Client: Here is my target, a DNA-binding protein: MNNLMTTKQVADFCGVSVSTVLRWNSVNRRTGQKYRPDFPDPDIKSCPNKWASRKIYKFAGVIEECEAAQI

And here is the starting design, a 79-residue minibinder: SLEIIVELYPKYNRKLRRLVMSTRGLPSRRQLRRFASQLVRERMRDMRAAGISASPRFQRSARRFFYQIGLDLTREKAQ

Modelled complex:
Amino acid sequence: MNNLMTTKQVADFCGVSVSTVLRWNSVNRRTGQKYRPDFPDPDIKSCPNKWASRKIYKFAGVIEECEAAQI
Amino acid sequence: SLEIIVELYPKYNRKLRRLVMSTRGLPSRRQLRRFASQLVRERMRDMRAAGISASPRFQRSARRFFYQIGLDLTREKAQ
Repeated sequence: MNNLMTTKQVADFCGVSVSTVLRWNSVNRRTGQKYRPDFPDPDIKSCPNKWASRKIYKFAGVIEECEAAQI
Repeated sequence: SLEIIVELYPKYNRKLRRLVMSTRGLPSRRQLRRFASQLVRERMRDMRAAGISASPRFQRSARRFFYQIGLDLTREKAQ
């Protein structure tokens, strides 16, 4: 299990295009908020950006169940 | 465990993509809600088979996620 995920890995996990993930991270000028506010900010801002995998799992509704199961 | 759930998760998203892409034209919001509910049921069945339970609150979160992904996929299809 990867500790960090690239934009492509996030897209593959969520079943969407890389362009969609990039859009999620983009700011909506009308609201000043990301197009997908519940999508986490990158943990490493680089080329490519990287996210801690647990943040992506939480976004996808996976980790809360897994956290409970781990106890 | 976490590893099992994470490994199964892309399966649901690939199926959602197939449902969206196989719909004539663009799926309606009602159709997307139906797809999301179908995937939640499949996920809960798989989790129960693996010995993992999920609360109703968590099921609602999962349905919301699949619905939102459905909207994103519909946008991709329209392009």

How does it sit?

Consultant: Mainly on helices 1 and 3. Helix 1 lies against the target's Phe13, Cys14 and Val62, while helix 3 runs from the target's Phe59–Glu64 stretch to its Val16, Thr20 and Trp24. All structures and binding effects here are computed rather than measured, and could be mistaken.

Client: Take that as the incumbent, the best design so far. Its Phe58, in helix 3, rests against target Gly61, Val62 and Glu64. Does F58Y make the association less stable?

Consultant: No, predicted stability is about the same. Tyrosine only grazes target Gly61, suggesting that the original packing is dispensable. The incumbent stays.

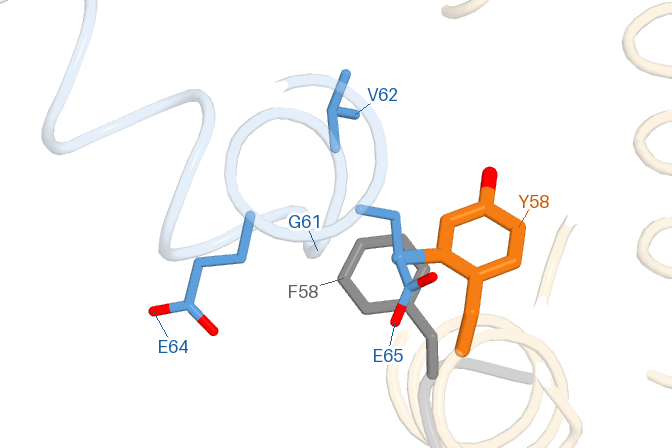
F58Y beside target Gly61, Val62, Glu64 and Glu65, with the old side chain gray, the new one orange and target residues blue. Here and below, any dashes link polar atoms that lie close in one sampled model; the text counts only contacts that most of the models share.

Client: Binder Asp72, in helix 3, touches target Thr20 and Trp24, hydrogen-bonds to that tryptophan and forms a salt bridge with target Arg36. Quick sanity check on D72N: gain, loss, or wash?

Consultant: A large predicted loss. Asparagine keeps only the Thr20 contact, and binder Ile5 and Arg75 lose theirs. Giving up the hydrogen bond and salt bridge together probably explains it.

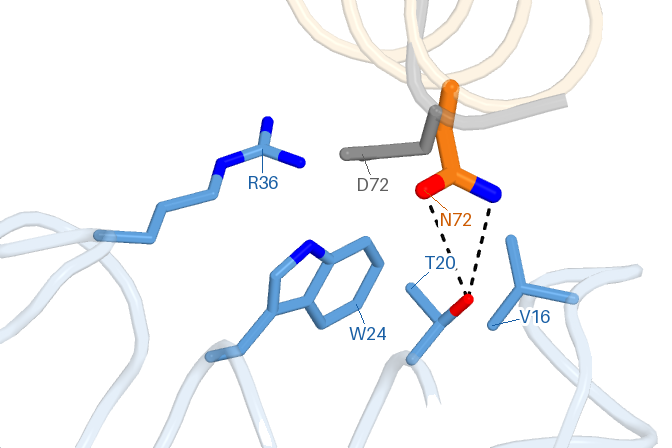
D72N among target Val16, Thr20, Trp24 and Arg36.

Client: In helix 1, binder Ile5 leans on target Val62. Does I5S improve binding?

Consultant: No, it's predicted to be roughly neutral. Serine hardly reaches Val62, so this hydrophobic contact seems to contribute little.

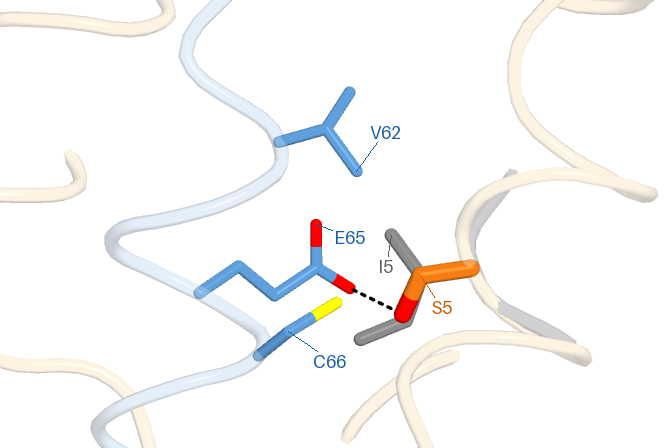
I5S near target Val62, Glu65 and Cys66.

Client: Binder Glu76, in helix 3, hydrogen-bonds to target Thr20 and to both the side chain and backbone of target Ser17. Is binding diminished in the E76D candidate?

Consultant: Yes, predicted binding is diminished. Aspartate keeps the charge but is one carbon shorter, apparently too short for those bonds. Binder Leu73 also leaves target Val16, and new contacts elsewhere don't compensate.

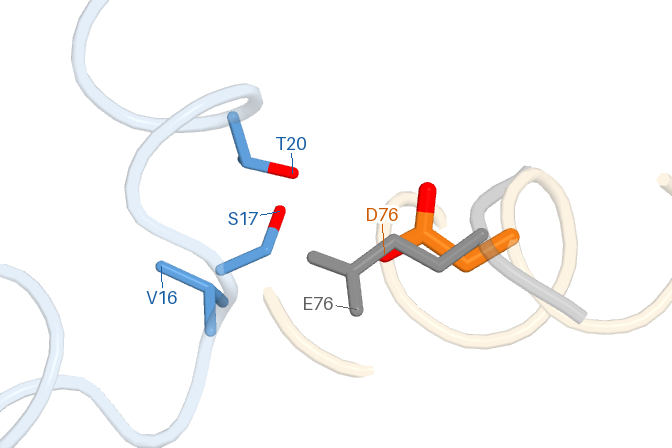
E76D beside target Val16, Ser17 and Thr20.

Client: Back to binder Asp72, the partner of target Trp24 and Arg36. Would D72P tighten or loosen the grip?

Consultant: Loosen it greatly, the prediction says, and no reliable bound arrangement emerges. Proline cannot make aspartate's polar bonds and, lacking a backbone NH, probably disrupts helix 3.

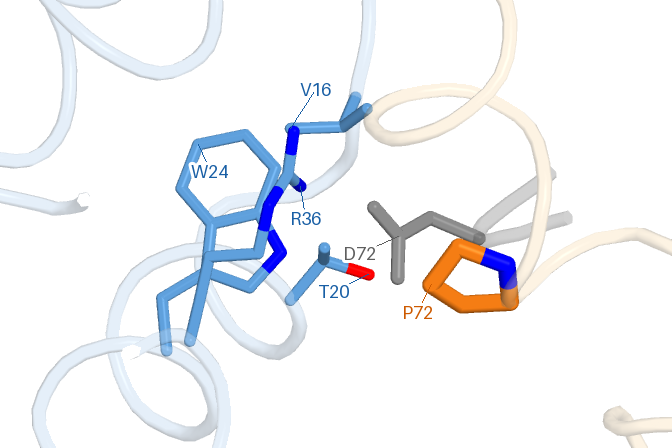
D72P laid onto the earlier design's pose, with target Val16, Thr20, Trp24 and Arg36.

Client: Binder Met47, in helix 2, has no consistent target contact. How would you characterise the impact of M47N on the bound state?

Consultant: The modelled bound state is about as stable as before. Asparagine finds no lasting contact either, so there is presumably little to gain or lose.

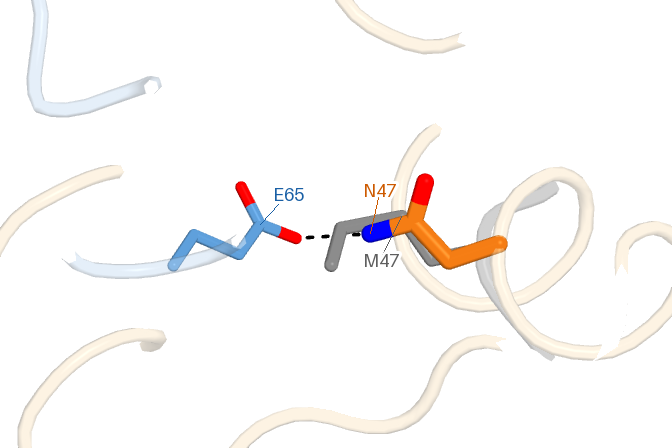
M47N with target Glu65.

Client: Binder Arg75, in helix 3, lies against target Arg23, another positive residue. Does R75F make the association less stable?

Consultant: No, the predicted association becomes more stable. Phenylalanine still rests on Arg23, which now forms a salt bridge with binder Asp72, and binder Phe65 gains contact with target Cys14. Relief of charge repulsion is a plausible reason. This candidate becomes the incumbent.

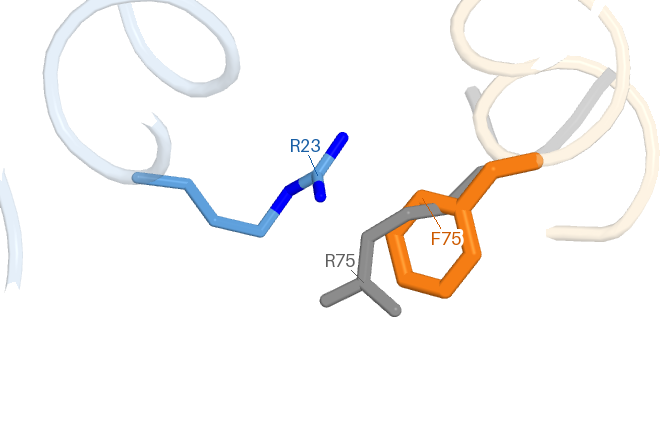
R75F beside target Arg23.

Client: Binder Arg17, in helix 1, hydrogen-bonds to the backbone of target Gly15. Quick check on R17T: gain, loss, or wash?

Consultant: A heavy computed loss, with no trustworthy placement on the target. Threonine is short and branches next to the backbone, so it may miss Gly15 while also suiting the helix poorly.

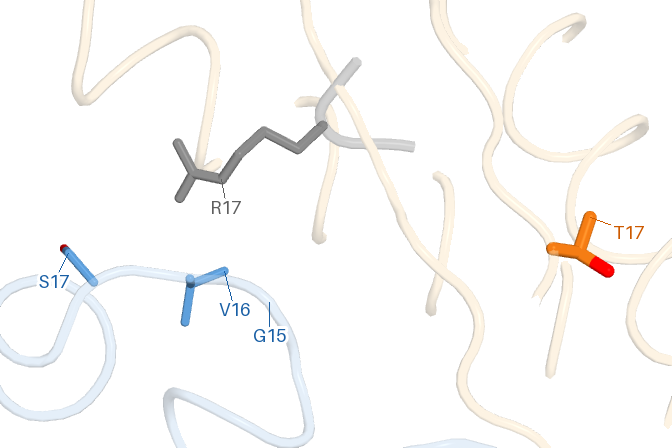
R17T laid onto the earlier design's pose, with target Gly15, Val16 and Ser17.

Client: Binder Leu73, in helix 3, sits against target Val16. Does L73Y improve binding?

Consultant: No, it makes predicted binding far worse, and the binder's position becomes uncertain. A long aromatic side chain probably cannot fit where leucine meets the valine.

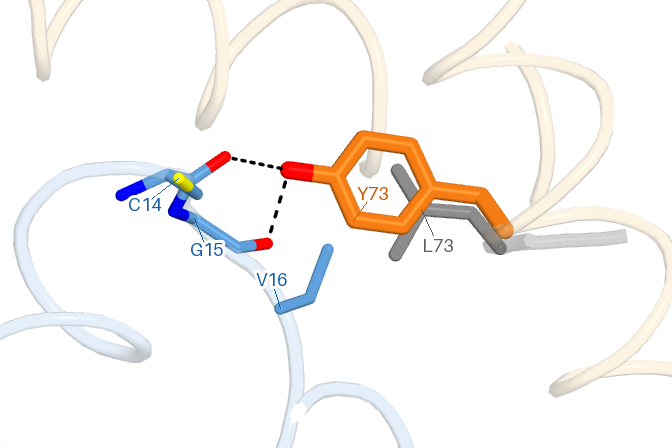
L73Y near target Cys14, Gly15 and Val16.

Client: Binder Arg43, in helix 2, hydrogen-bonds to the backbone of target Gly61, and binder Glu76 holds target Ser17 and Thr20. Is binding diminished in R43F+E76N?

Consultant: Yes, severely in the prediction, leaving no dependable pose. Phenylalanine's side chain cannot make arginine's hydrogen bond, and asparagine may fall short as aspartate does, but the two effects can't be separated.

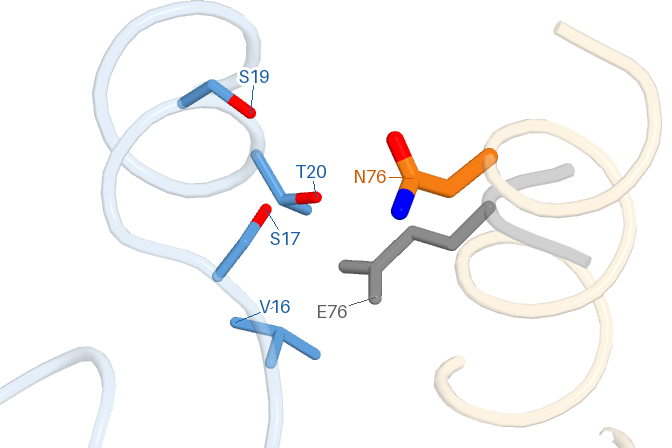
E76N beside target Val16, Ser17, Ser19 and Thr20.

Client: Binder Asp72 now pairs with target Arg23 and Arg36, besides contacting target Thr20 and Trp24. Would D72S tighten or loosen the grip?

Consultant: Neither, by the prediction. Serine loses both salt bridges but keeps the hydrogen bond to Trp24, and binder Asn13 gains one to the backbone of target Cys14. Since asparagine at 72 loses the Trp24 bond, that bond may matter more than charge, though the two candidates come from different incumbents. Aspartate stays.

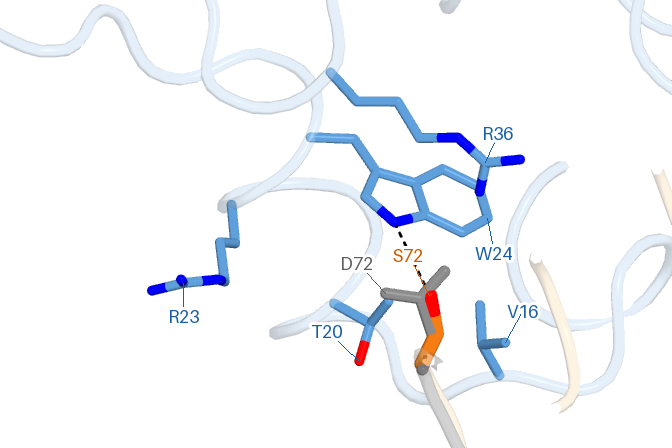
D72S among target Thr20, Arg23, Trp24 and Arg36.

Client: In helix 1, binder Pro10 currently has no persistent contact, while binder Asn13 hydrogen-bonds to the backbone of target Phe13 and touches target Cys14. How would you characterise the impact of P10A+N13T?

Consultant: The modelled bound state is stabilised. Threonine keeps asparagine's contacts, and alanine brushes target Phe13. Binder Ile5, Val6 and Phe58 gain target Cys66, Phe13 and Ala68 respectively, while contacts with target Gly61 lapse, as does binder Phe65's with Cys14. Replacing proline may regularise the helix, but neither mutation can take sole credit. Both enter the incumbent.

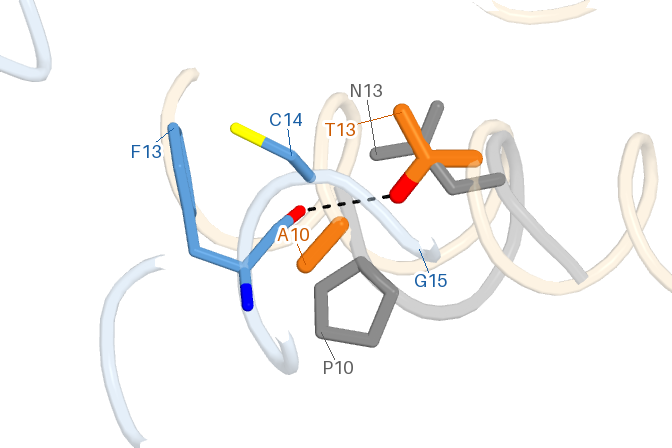
P10A+N13T beside target Phe13, Cys14 and Gly15.

Client: Binder Phe75 rests on target Arg23. Does the reversal, F75R, make the association less stable?

Consultant: No, computed stability is about the same. The like charges meet again and binder Asp72 loses its bridge to Arg23, so the contacts don't explain the tie. Phenylalanine's advantage apparently depends on the rest of the binder. The incumbent keeps it.

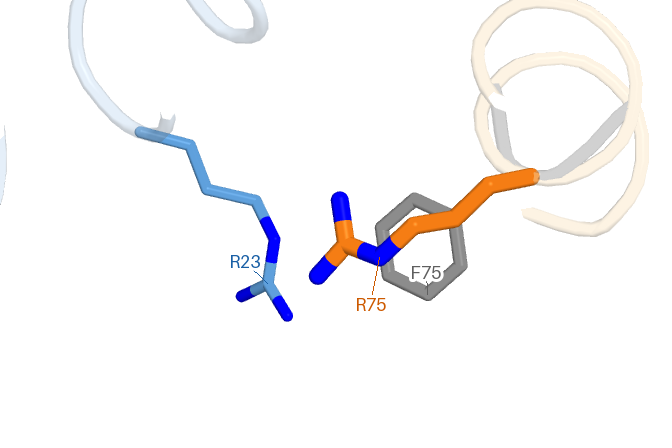
F75R beside target Arg23.

Client: Binder Tyr9, in helix 1, nestles against target Phe13, Ala60 and Val62. Sanity check on Y9M: gain, loss, or wash?

Consultant: A predicted gain. Methionine retains target Phe13 and Val62, and binder Ala10 now settles against that phenylalanine too. A slimmer, flexible hydrophobic side chain may let the helix seat better. Y9M is carried forward.

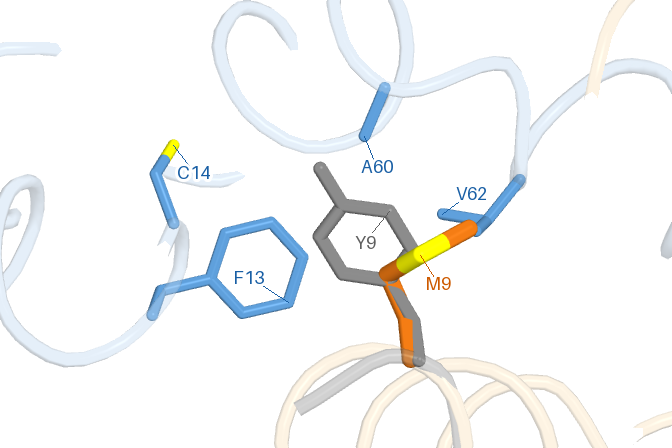
Y9M among target Phe13, Cys14, Ala60 and Val62.

Client: Binder Glu3, in helix 1, touches target Met1, and binder Phe65, in helix 3, covers target Phe59 and Ala60. Does E3W+F65I improve binding?

Consultant: No, expected binding is much worse, with no well-defined complex. Isoleucine may underfill the ring's space, or tryptophan may crowd the start of helix 1; either mutation, or both, could be responsible.

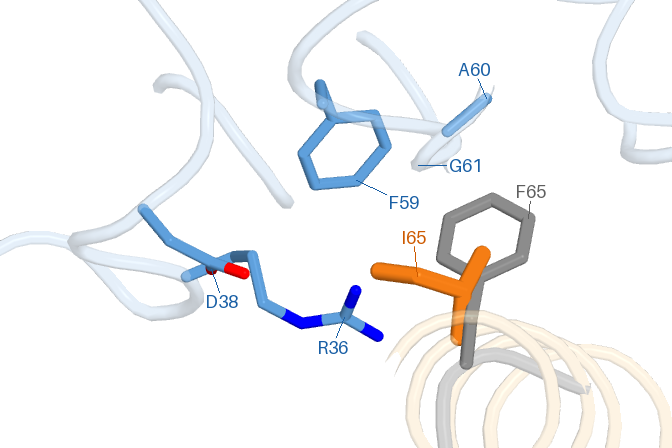
F65I near target Arg36, Phe59, Ala60 and Gly61.

Client: Binder Met47 now lies against target Glu65. Is binding diminished in the M47R candidate?

Consultant: Yes, predicted binding is sharply diminished, although arginine keeps that contact and adds a salt bridge. Binder Ala10 loses target Phe13, and binder Phe58 loses target Glu64 and Ala68. The new pairing may shift the binder away from more valuable packing.

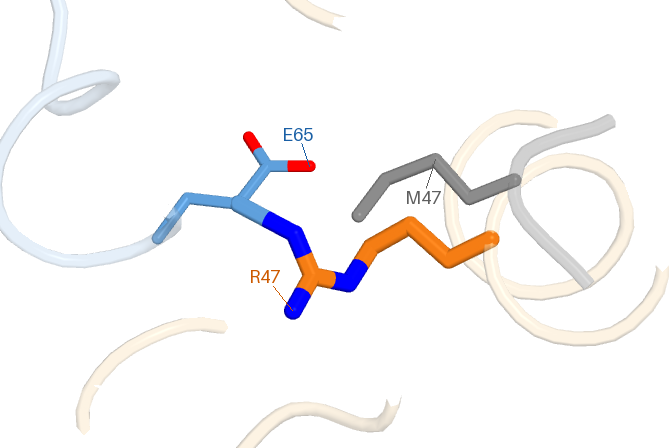
M47R with target Glu65.

Client: Binder Val6, in helix 1, touches target Phe13 and Tyr57. Would V6L tighten or loosen the grip?

Consultant: Loosen it considerably, as modelled. Leucine keeps both contacts and adds target Val62, but target Phe13 loses its packing with binder Ala10 and its backbone hydrogen bond with binder Thr13. The extra bulk probably props helix 1 away from the surface.

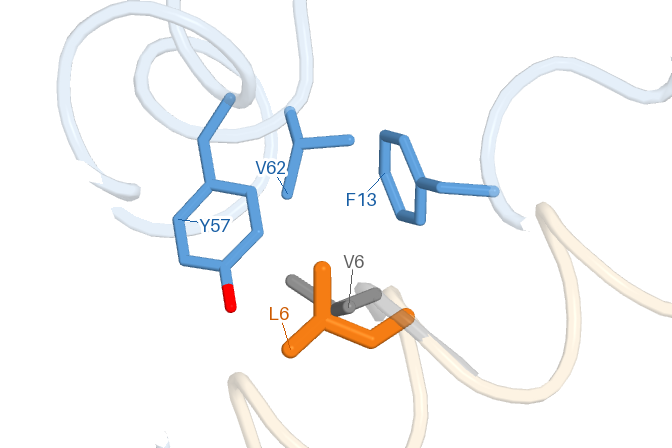
V6L among target Phe13, Tyr57 and Val62.

Client: Binder Arg43 now forms a salt bridge with target Glu65, and Ile52, in a binder loop, skims target Ala69 and Ile71. How would you characterise the impact of R43K+I52L?

Consultant: Predicted stability is essentially unaltered. Lysine preserves the bridge, leucine grazes Ala69, and binder Ser53 gains contact there. Both mutations conserve the chemistry, which likely explains the tie. Neither is kept.

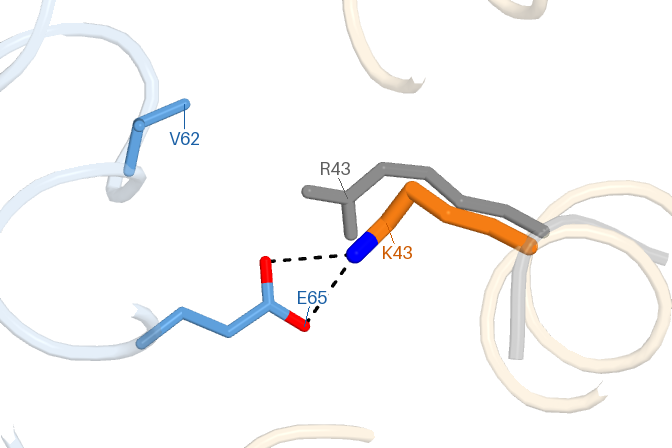
R43K near target Val62 and Glu65.

Client: Binder Arg17 still hydrogen-bonds to the backbone of target Gly15. Does R17N make the association less stable?

Consultant: No, expected stability is about the same, and arginine stays. Asparagine makes the same backbone bond. Set beside threonine's result, that suggests the position needs a suitably placed hydrogen-bonding group more than length or positive charge.

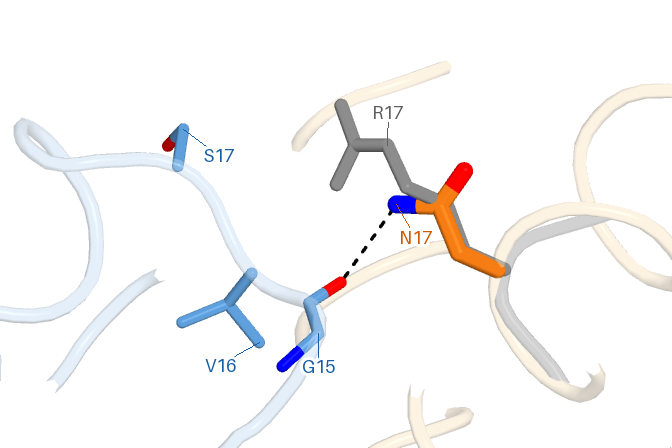
R17N beside target Gly15, Val16 and Ser17.

Client: Which design comes out best overall?

Consultant: The incumbent carrying Y9M+P10A+N13T+R75F. It is predicted to bind far better than the starting design, and its interface is modelled with confidence.

Its sequence is: SLEIIVELMAKYTRKLRRLVMSTRGLPSRRQLRRFASQLVRERMRDMRAAGISASPRFQRSARRFFYQIGLDLTFEKAQ

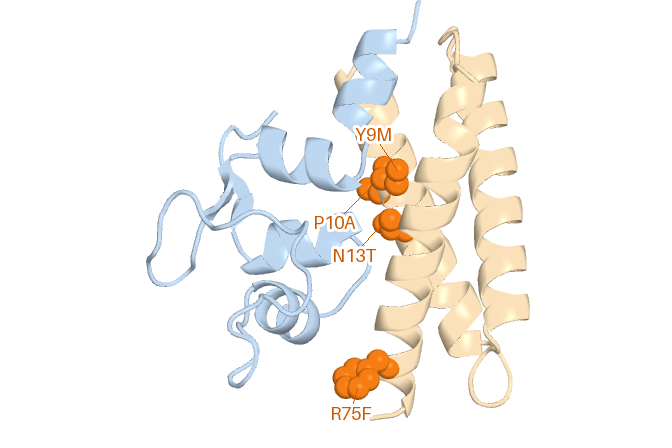
The whole final complex, with the target pale blue, the binder pale orange and the side chains of Y9M+P10A+N13T+R75F as orange spheres.

Client: So what does this target want from a binder?

Consultant: The predictions favor helix 1 fitting closely around target Phe13 and Val62. On the binder, that means compact valine at 6, flexible methionine at 9, and alanine at 10 together with threonine at 13. Position 17 should hydrogen-bond to the backbone of target Gly15, as arginine and asparagine both do.

Along helix 3, they favor aspartate or serine at 72 to bond with target Trp24, leucine at 73 against target Val16, and glutamate at 76 to reach target Ser17 and Thr20. Phenylalanine at binder 75 helps in one setting and ties with arginine in another. Phenylalanine at binder 65 looks worth keeping, though the evidence comes from a double mutation. Binder positions 5 and 58 tolerate serine and tyrosine respectively in the starting design, and 43 and 52 accept a conservative pair of swaps.

The predictions argue against extra bulk at binder 6 or 73, a shorter side chain at 76, threonine at 17, proline or asparagine at 72, and arginine at 47. An added contact, even a salt bridge, appears a poor trade when the fit around target Phe13 loosens with it.